Q: What surface of the target does the binder cover?

A: The modelled site is a face of beta strands and their flanking loops on a carboxypeptidase regulatory-like domain-containing protein from Planctomycetaceae. The binder is a nanobody. All structures and outcomes here come from computer prediction, with nothing measured at the bench.

Q: These are the sequences, each numbered consecutively, with no antibody numbering scheme.

Target: MYLMSRQFCFMAIMLGASLCLPACSQQTGPERFRVSGTVTYEGEPVPAGSISFEPDSSKGNSGPGTLVEIHDGKFDTGTRKGVIEGAMIARIIGYDGVKLPESDLGKTIFPQKSVSLELPAEDSTQDIELTADK

Starting nanobody: QVQLVESGGGLVQPGGSLRLSCAASGFISSFYYMGWYRQAPGKQRELVARFTRRGGIEYADSVKGRFTISGDNAKNTVYLQMNSLKPEDTAVYYCNAVPFPSGEPDQLDQYWGQGTQVTVSS

Co-folded model of the target and the binder:
Amino acid sequence: MYLMSRQFCFMAIMLGASLCLPACSQQTGPERFRVSGTVTYEGEPVPAGSISFEPDSSKGNSGPGTLVEIHDGKFDTGTRKGVIEGAMIARIIGYDGVKLPESDLGKTIFPQKSVSLELPAEDSTQDIELTADK
Amino acid sequence: QVQLVESGGGLVQPGGSLRLSCAASGFISSFYYMGWYRQAPGKQRELVARFTRRGGIEYADSVKGRFTISGDNAKNTVYLQMNSLKPEDTAVYYCNAVPFPSGEPDQLDQYWGQGTQVTVSS
């Protein structure tokens, strides 16, 4: 369990004239890995949308969630953002990508979907194929 | 770290209205997304309404025309005005925020509130 970096700053101030900061508890979370891949609905690339990766607590996983955007049927969390390993529920929202006055992404093209995944402890490719039944 | 606190839930009759509030606290400069999800018993959590990073608003089809999301940047607060409520709107409503990376090592991708119960029944 790690402490937030802001606590280190407050602790140093509270110590007054001694400017030698203690070895601060390092803020951290579980290691994250790059996840990339494709998203299709009924065989067609999802034009726009988002994937929310949430640890599946029903299978014993826990930790931070990650959201990534879908562009032209593809997603990539990149090297600075990542997803923790383990059992995940991926919640997918897809749009037709046809800009409207009140929405840059257009209209939804399917009811929101959830997909169970098992993510490895390394960078990976996850190709997500959605259908009307799933 | 970011903390989200929902309020405004309760019991209402069909056709009634409620206004939910979500106050965000902690050190954040802006949001990629901020909005509302809901989870009915035995169902998956689903998007209700959210602001997007390009200033857009996204609504679930089931709430369009009845619900309105709004915000108060000075109070770091997002609201959900729910009109013409139906029994199918009964759920725990969760505030969700996805902040822009601020350079803080502890900035996580998503934050959730504890939820506020909305019950629509006669």

The first swap is G56Y, in CDR2. What does it do?

A: Gly56 has no contacts to describe, since the starting design lacks a reliable pose. Predicted affinity rises, and this variant becomes the template, the design that later swaps build on. Tyr56 hydrogen-bonds to target Lys99 and lies against Glu102, Ser103 and Asp104, probably giving CDR2 a foothold that glycine cannot.

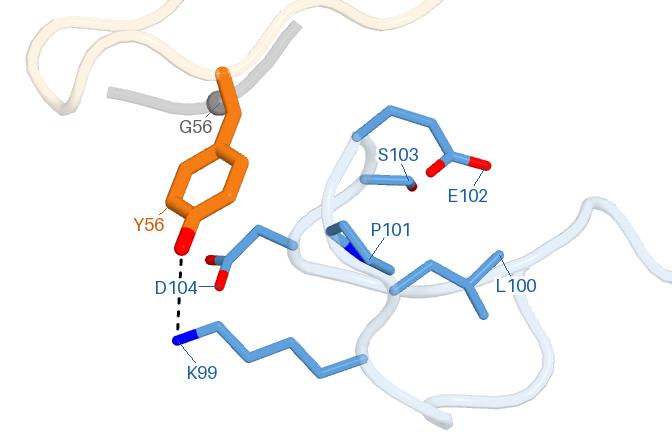
G56Y beside target residues Lys99 to Asp104, with the old side chain gray, the new one orange and the target's residues blue. Each close-up shows one of several predicted models, with close polar atoms joined by dashes; the description keeps to bonds found in a majority of the models.

Q: What about Y56L, replacing the tyrosine on that loop?

A: It is a poorer predicted binder, with no dependable pose. Leucine lacks the ring and hydroxyl, which this template may need.

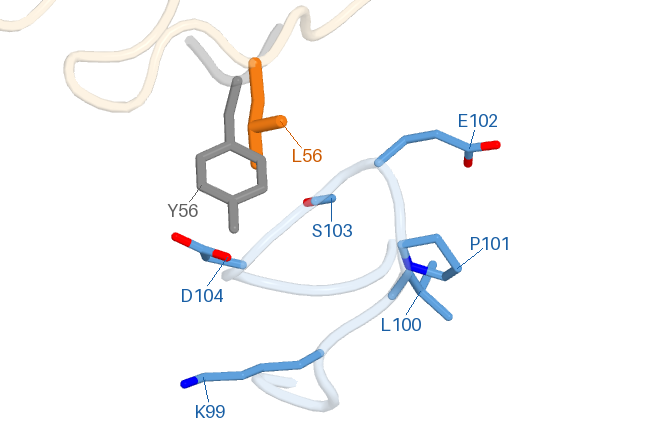
Y56L beside target residues Lys99 to Asp104.

Q: In CDR3, Gln107 only grazes target Lys81. How does Q107V fare?

A: It is inferior by the score. Valine also just brushes Lys81. Elsewhere, binder Arg45 gains a backbone hydrogen bond with target Arg91, and binder Asp61 loses its bond to target Thr108. These contacts offer no clear explanation.

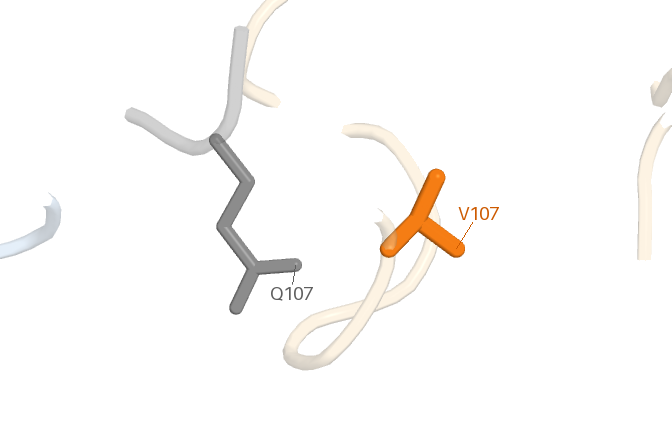
Q107V, with the old binder laid onto the new pose and no target residue close enough to draw.

Q: Tyr32, in CDR1, has no consistent target contact. What happens with Y32K?

A: The variant is far less likely to bind, by the model, and its placement becomes uncertain. No lost contact accounts for this; perhaps the ring supports the binder's own loops.

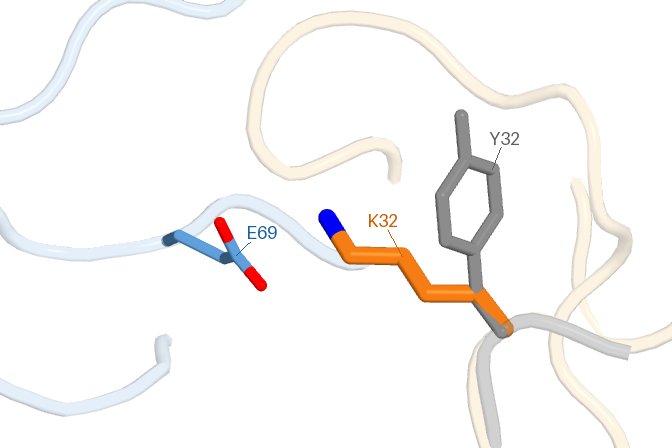
Y32K near target Glu69, with the variant laid onto the earlier pose.

Q: And L108H? That CDR3 leucine lightly touches target Thr66, Leu67 and Lys81.

A: Predicted affinity is essentially unchanged, so the template stays. His108 forms a main-chain hydrogen bond with Leu67 and rests on Lys81, and the bond from binder Arg45 to target Arg91 appears again. Added contacts need not improve a prediction.

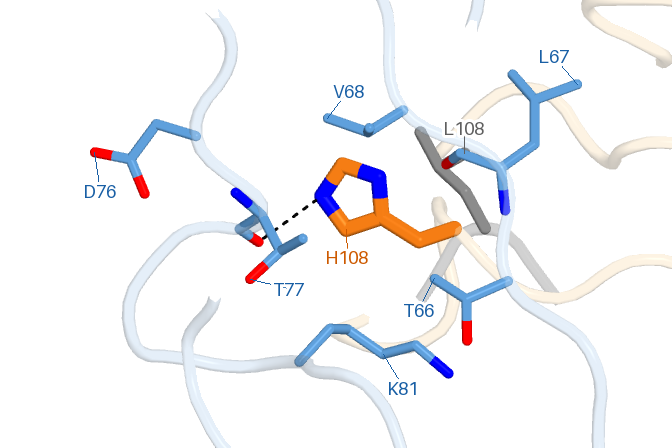
L108H with target Thr66, Leu67, Val68, Asp76, Thr77 and Lys81.

Q: What does Y56K do, where tyrosine bonds to target Lys99 and covers Glu102 to Asp104?

A: It is predicted to destabilize the complex greatly, and no convincing pose remains. Acidic neighbors might seem to invite lysine, but it gives up the ring's broad surface and may be repelled by Lys99.

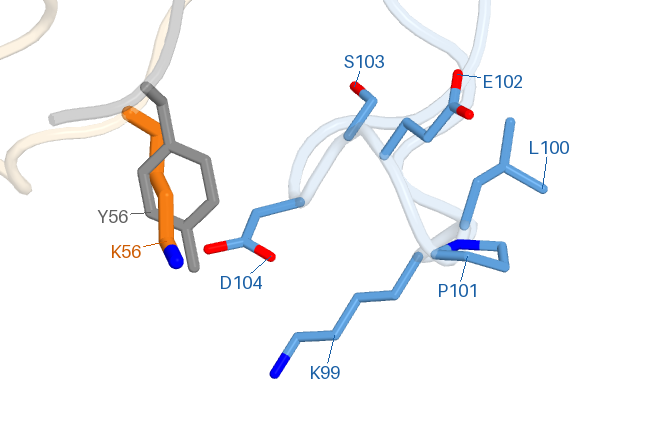
Y56K beside target residues Lys99 to Asp104.

Q: Next comes R50Q/I57G/E58P/D106E. What do those binder residues touch?

A: In CDR2, Arg50 hydrogen-bonds to target Ser50, Ile57 skims target Glu102, and Glu58 bonds to and leans on target Tyr95. In CDR3, Asp106 forms a salt bridge with target Arg80. The variant is far inferior by the score and has no reliable pose. Glycine followed by proline could distort the strand, but no single swap can be blamed.

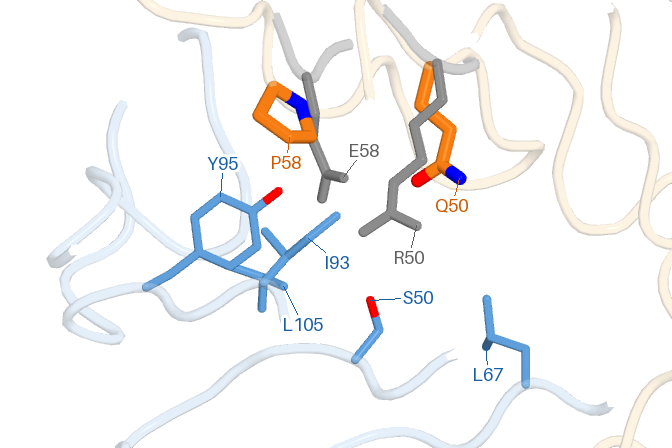
E58P and R50Q, laid onto the earlier pose, with target Ser50, Leu67, Ile93, Tyr95 and Leu105.

Q: Binder Tyr33 sits against target Leu67 and hydrogen-bonds to Glu69. What about Y33E?

A: Predicted affinity falls sharply, and the model cannot place the binder with confidence. Glutamate is probably a poor partner for both the hydrophobic leucine and the negatively charged Glu69.

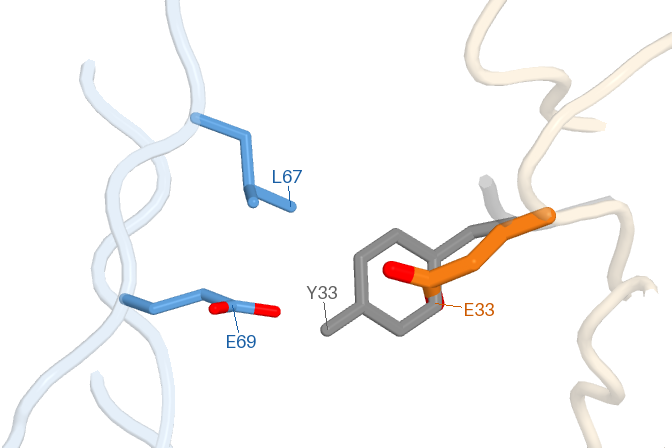
Y33E, laid onto the earlier pose, with target Leu67 and Glu69.

Q: In CDR3, Gln110 hydrogen-bonds to target Ser52 and Glu54 and pairs backbones with Gly65. How does Q110T do?

A: It is a much better predicted binder and becomes the template. Thr110 drops the Ser52 bond, keeps the other two, and nestles against Gly65, Thr66 and Leu67. Binder Gln107 settles onto target Lys81, while binder Asp61 loses its bond to target Thr108. Short, branched threonine favors strand geometry and plausibly lets CDR3 lie closer to the target's strand.

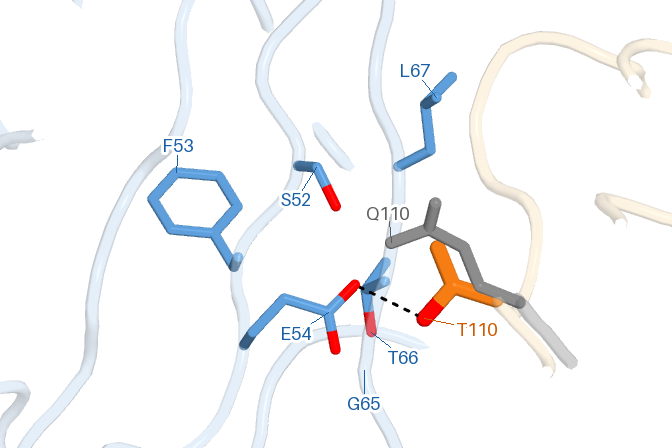
Q110T with target Ser52, Phe53, Glu54, Gly65, Thr66 and Leu67.

Q: Gln107 now rests on target Thr77, Lys81 and Gly82 and bonds to the Lys81 backbone. What does Q107V do here?

A: By the model, this variant is less likely to bind. Valine keeps the Thr77 and Lys81 packing but loses Gly82 and the hydrogen bond. A new salt bridge from binder Arg53 to target Glu69 apparently does not compensate.

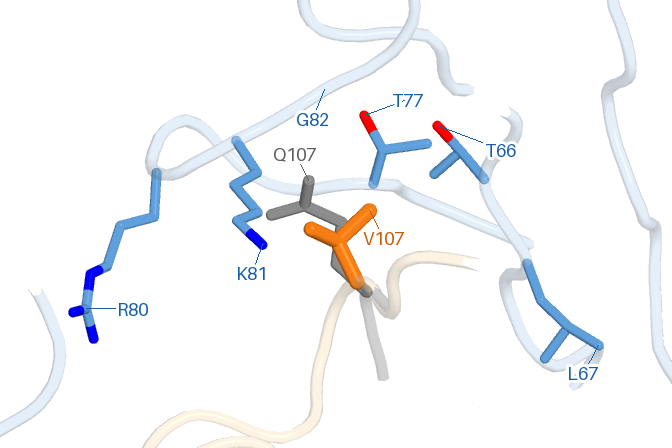
Q107V with target Thr66, Leu67, Thr77, Arg80, Lys81 and Gly82.

Q: And Y56L on this template, where the tyrosine touches only target Ser103?

A: The two designs are about level by the score, and tyrosine stays. Leu56 lies against target Asp104. With Thr110 in place, the pose seems to depend less on the ring, so the same swap can behave differently in different templates.

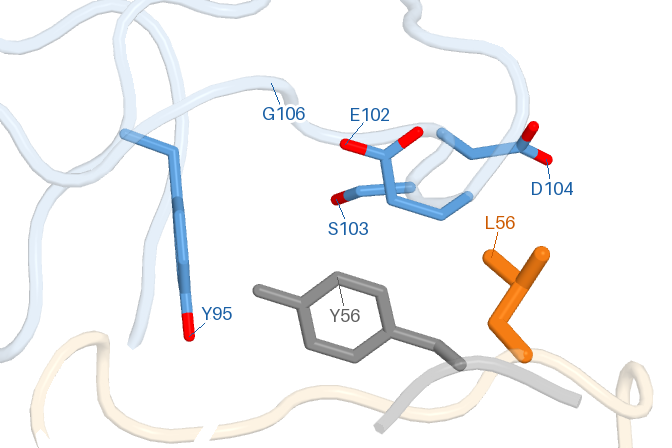
Y56L with target Tyr95, Glu102, Ser103, Asp104 and Gly106.

Q: What about E58V, at the glutamate that bonds to and leans on target Tyr95?

A: Predicted affinity drops steeply, and the pose becomes unreliable. Valine is shorter and cannot accept that hydrogen bond, suggesting that the contact is an anchor. This fits the earlier variant containing Pro58, too.

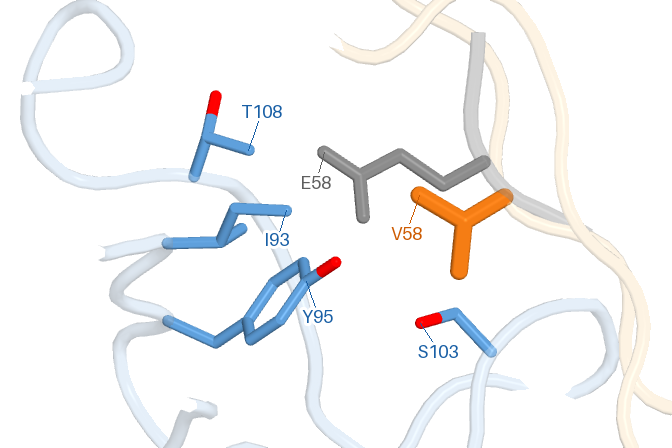
E58V with target Ile93, Tyr95, Ser103 and Thr108.

Q: Binder Tyr32 now packs against target Glu69 and hydrogen-bonds to it. How does Y32R compare?

A: It is predicted to destabilize the complex. Arg32 does form a salt bridge with Glu69, while binder Gln107 gains contact with target Thr66 and binder Thr110 adds a bond to the target's Gly65 backbone. Taken with the lysine result, this suggests that the ring matters more here than a complementary charge.

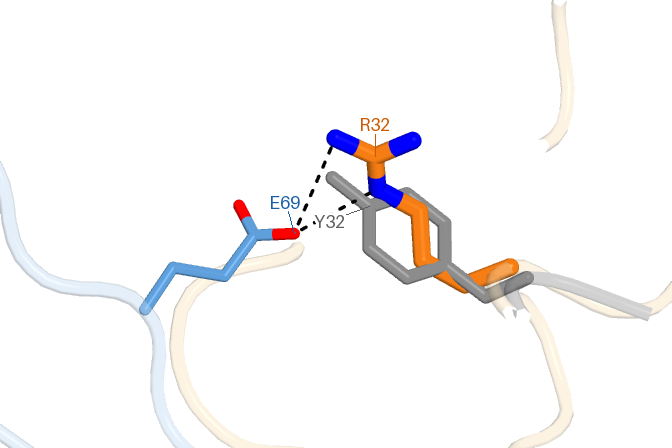
Y32R beside target Glu69.

Q: What happens with Y56L/P101V/Q107V/L108Y?

A: In the template, Tyr56 touches target Ser103, Pro101 has no regular contact, Gln107 holds target Thr77, Lys81 and Gly82, and Leu108 pairs backbones with target Leu67. The combination is superior by the score and becomes the template.

Leu56 covers target Glu102 and Ser103, Val101 makes no steady contact, Val107 rests on Thr77 and Lys81, and Tyr108 keeps the Leu67 pairing. Binder Asp106 gains a main-chain bond and packing with target Glu69, plus a bond to His71, while binder Val98 leaves Leu67. CDR3 may now follow the target's strand further. Alone, Y56L is neutral and Q107V unfavorable, and the other two are untested singly, so no one swap earns the credit.

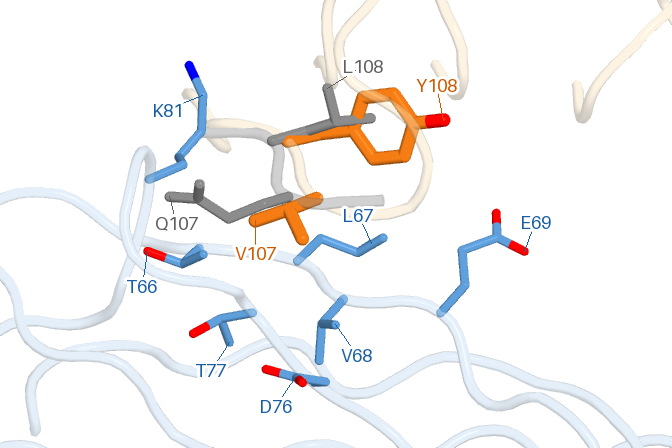
Q107V and L108Y with target Thr66 to Glu69, Asp76, Thr77 and Lys81.

Q: Phe100, in CDR3, makes no lasting target contact. What does F100P do?

A: The result is a poorer predicted binder. Pro100 has no steady contact either. Binder Glu104 gains packing and a hydrogen bond with target Arg80, but binder Tyr32 loses its hold on target Glu69. Proline may reshape CDR3 and disturb neighboring CDR1.

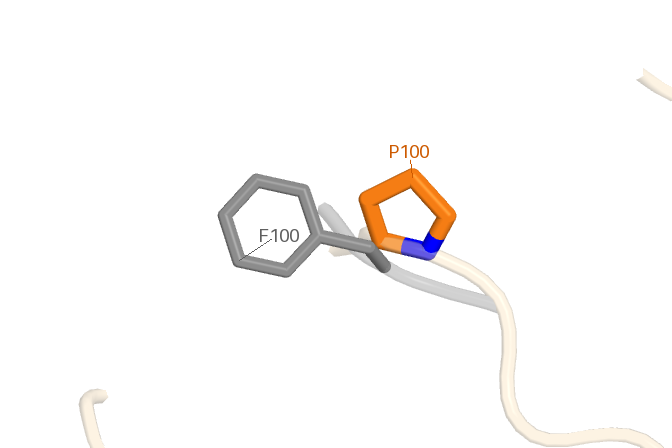
F100P, with no target residue close enough to draw.

Q: Which design is best overall?

A: The one carrying G56L/P101V/Q107V/L108Y/Q110T relative to the start. It is a far better predicted binder than the starting nanobody, with a confidently modelled interface.

Final nanobody: QVQLVESGGGLVQPGGSLRLSCAASGFISSFYYMGWYRQAPGKQRELVARFTRRGLIEYADSVKGRFTISGDNAKNTVYLQMNSLKPEDTAVYYCNAVPFVSGEPDVYDTYWGQGTQVTVSS

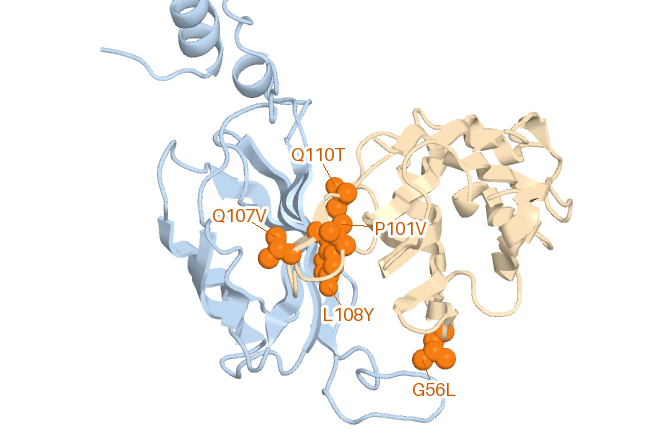
The final complex, with the target pale blue, the binder pale orange and side chains that differ from the start as orange spheres.

Q: What does this target want from a binder?

A: The predictions favor a CDR3 that runs along the target's strand, with binder Asp106, Tyr108 and Thr110 pairing backbones with target Glu69, Leu67 and Gly65. At 110 they prefer compact threonine, which also bonds to target Glu54, as does binder Trp112. Acidic binder residues Glu104 and Asp109 meet the target's basic Arg80, Lys81 and Arg32, though neither is tested by a swap.

They also favor binder tyrosines at 32 and 33, against target Glu69 and Leu67, and glutamate at 58 to hydrogen-bond with target Tyr95. Binder position 56 suits tyrosine against the target's Glu102 to Asp104 loop, or leucine once Thr110 is present. Valine at 107 is supported only in the final combination.

The predictions argue against swapping those tyrosines for the charged residues tried, and against valine at 58 or proline at 100. Even a binder residue with no steady target contact can be costly to replace.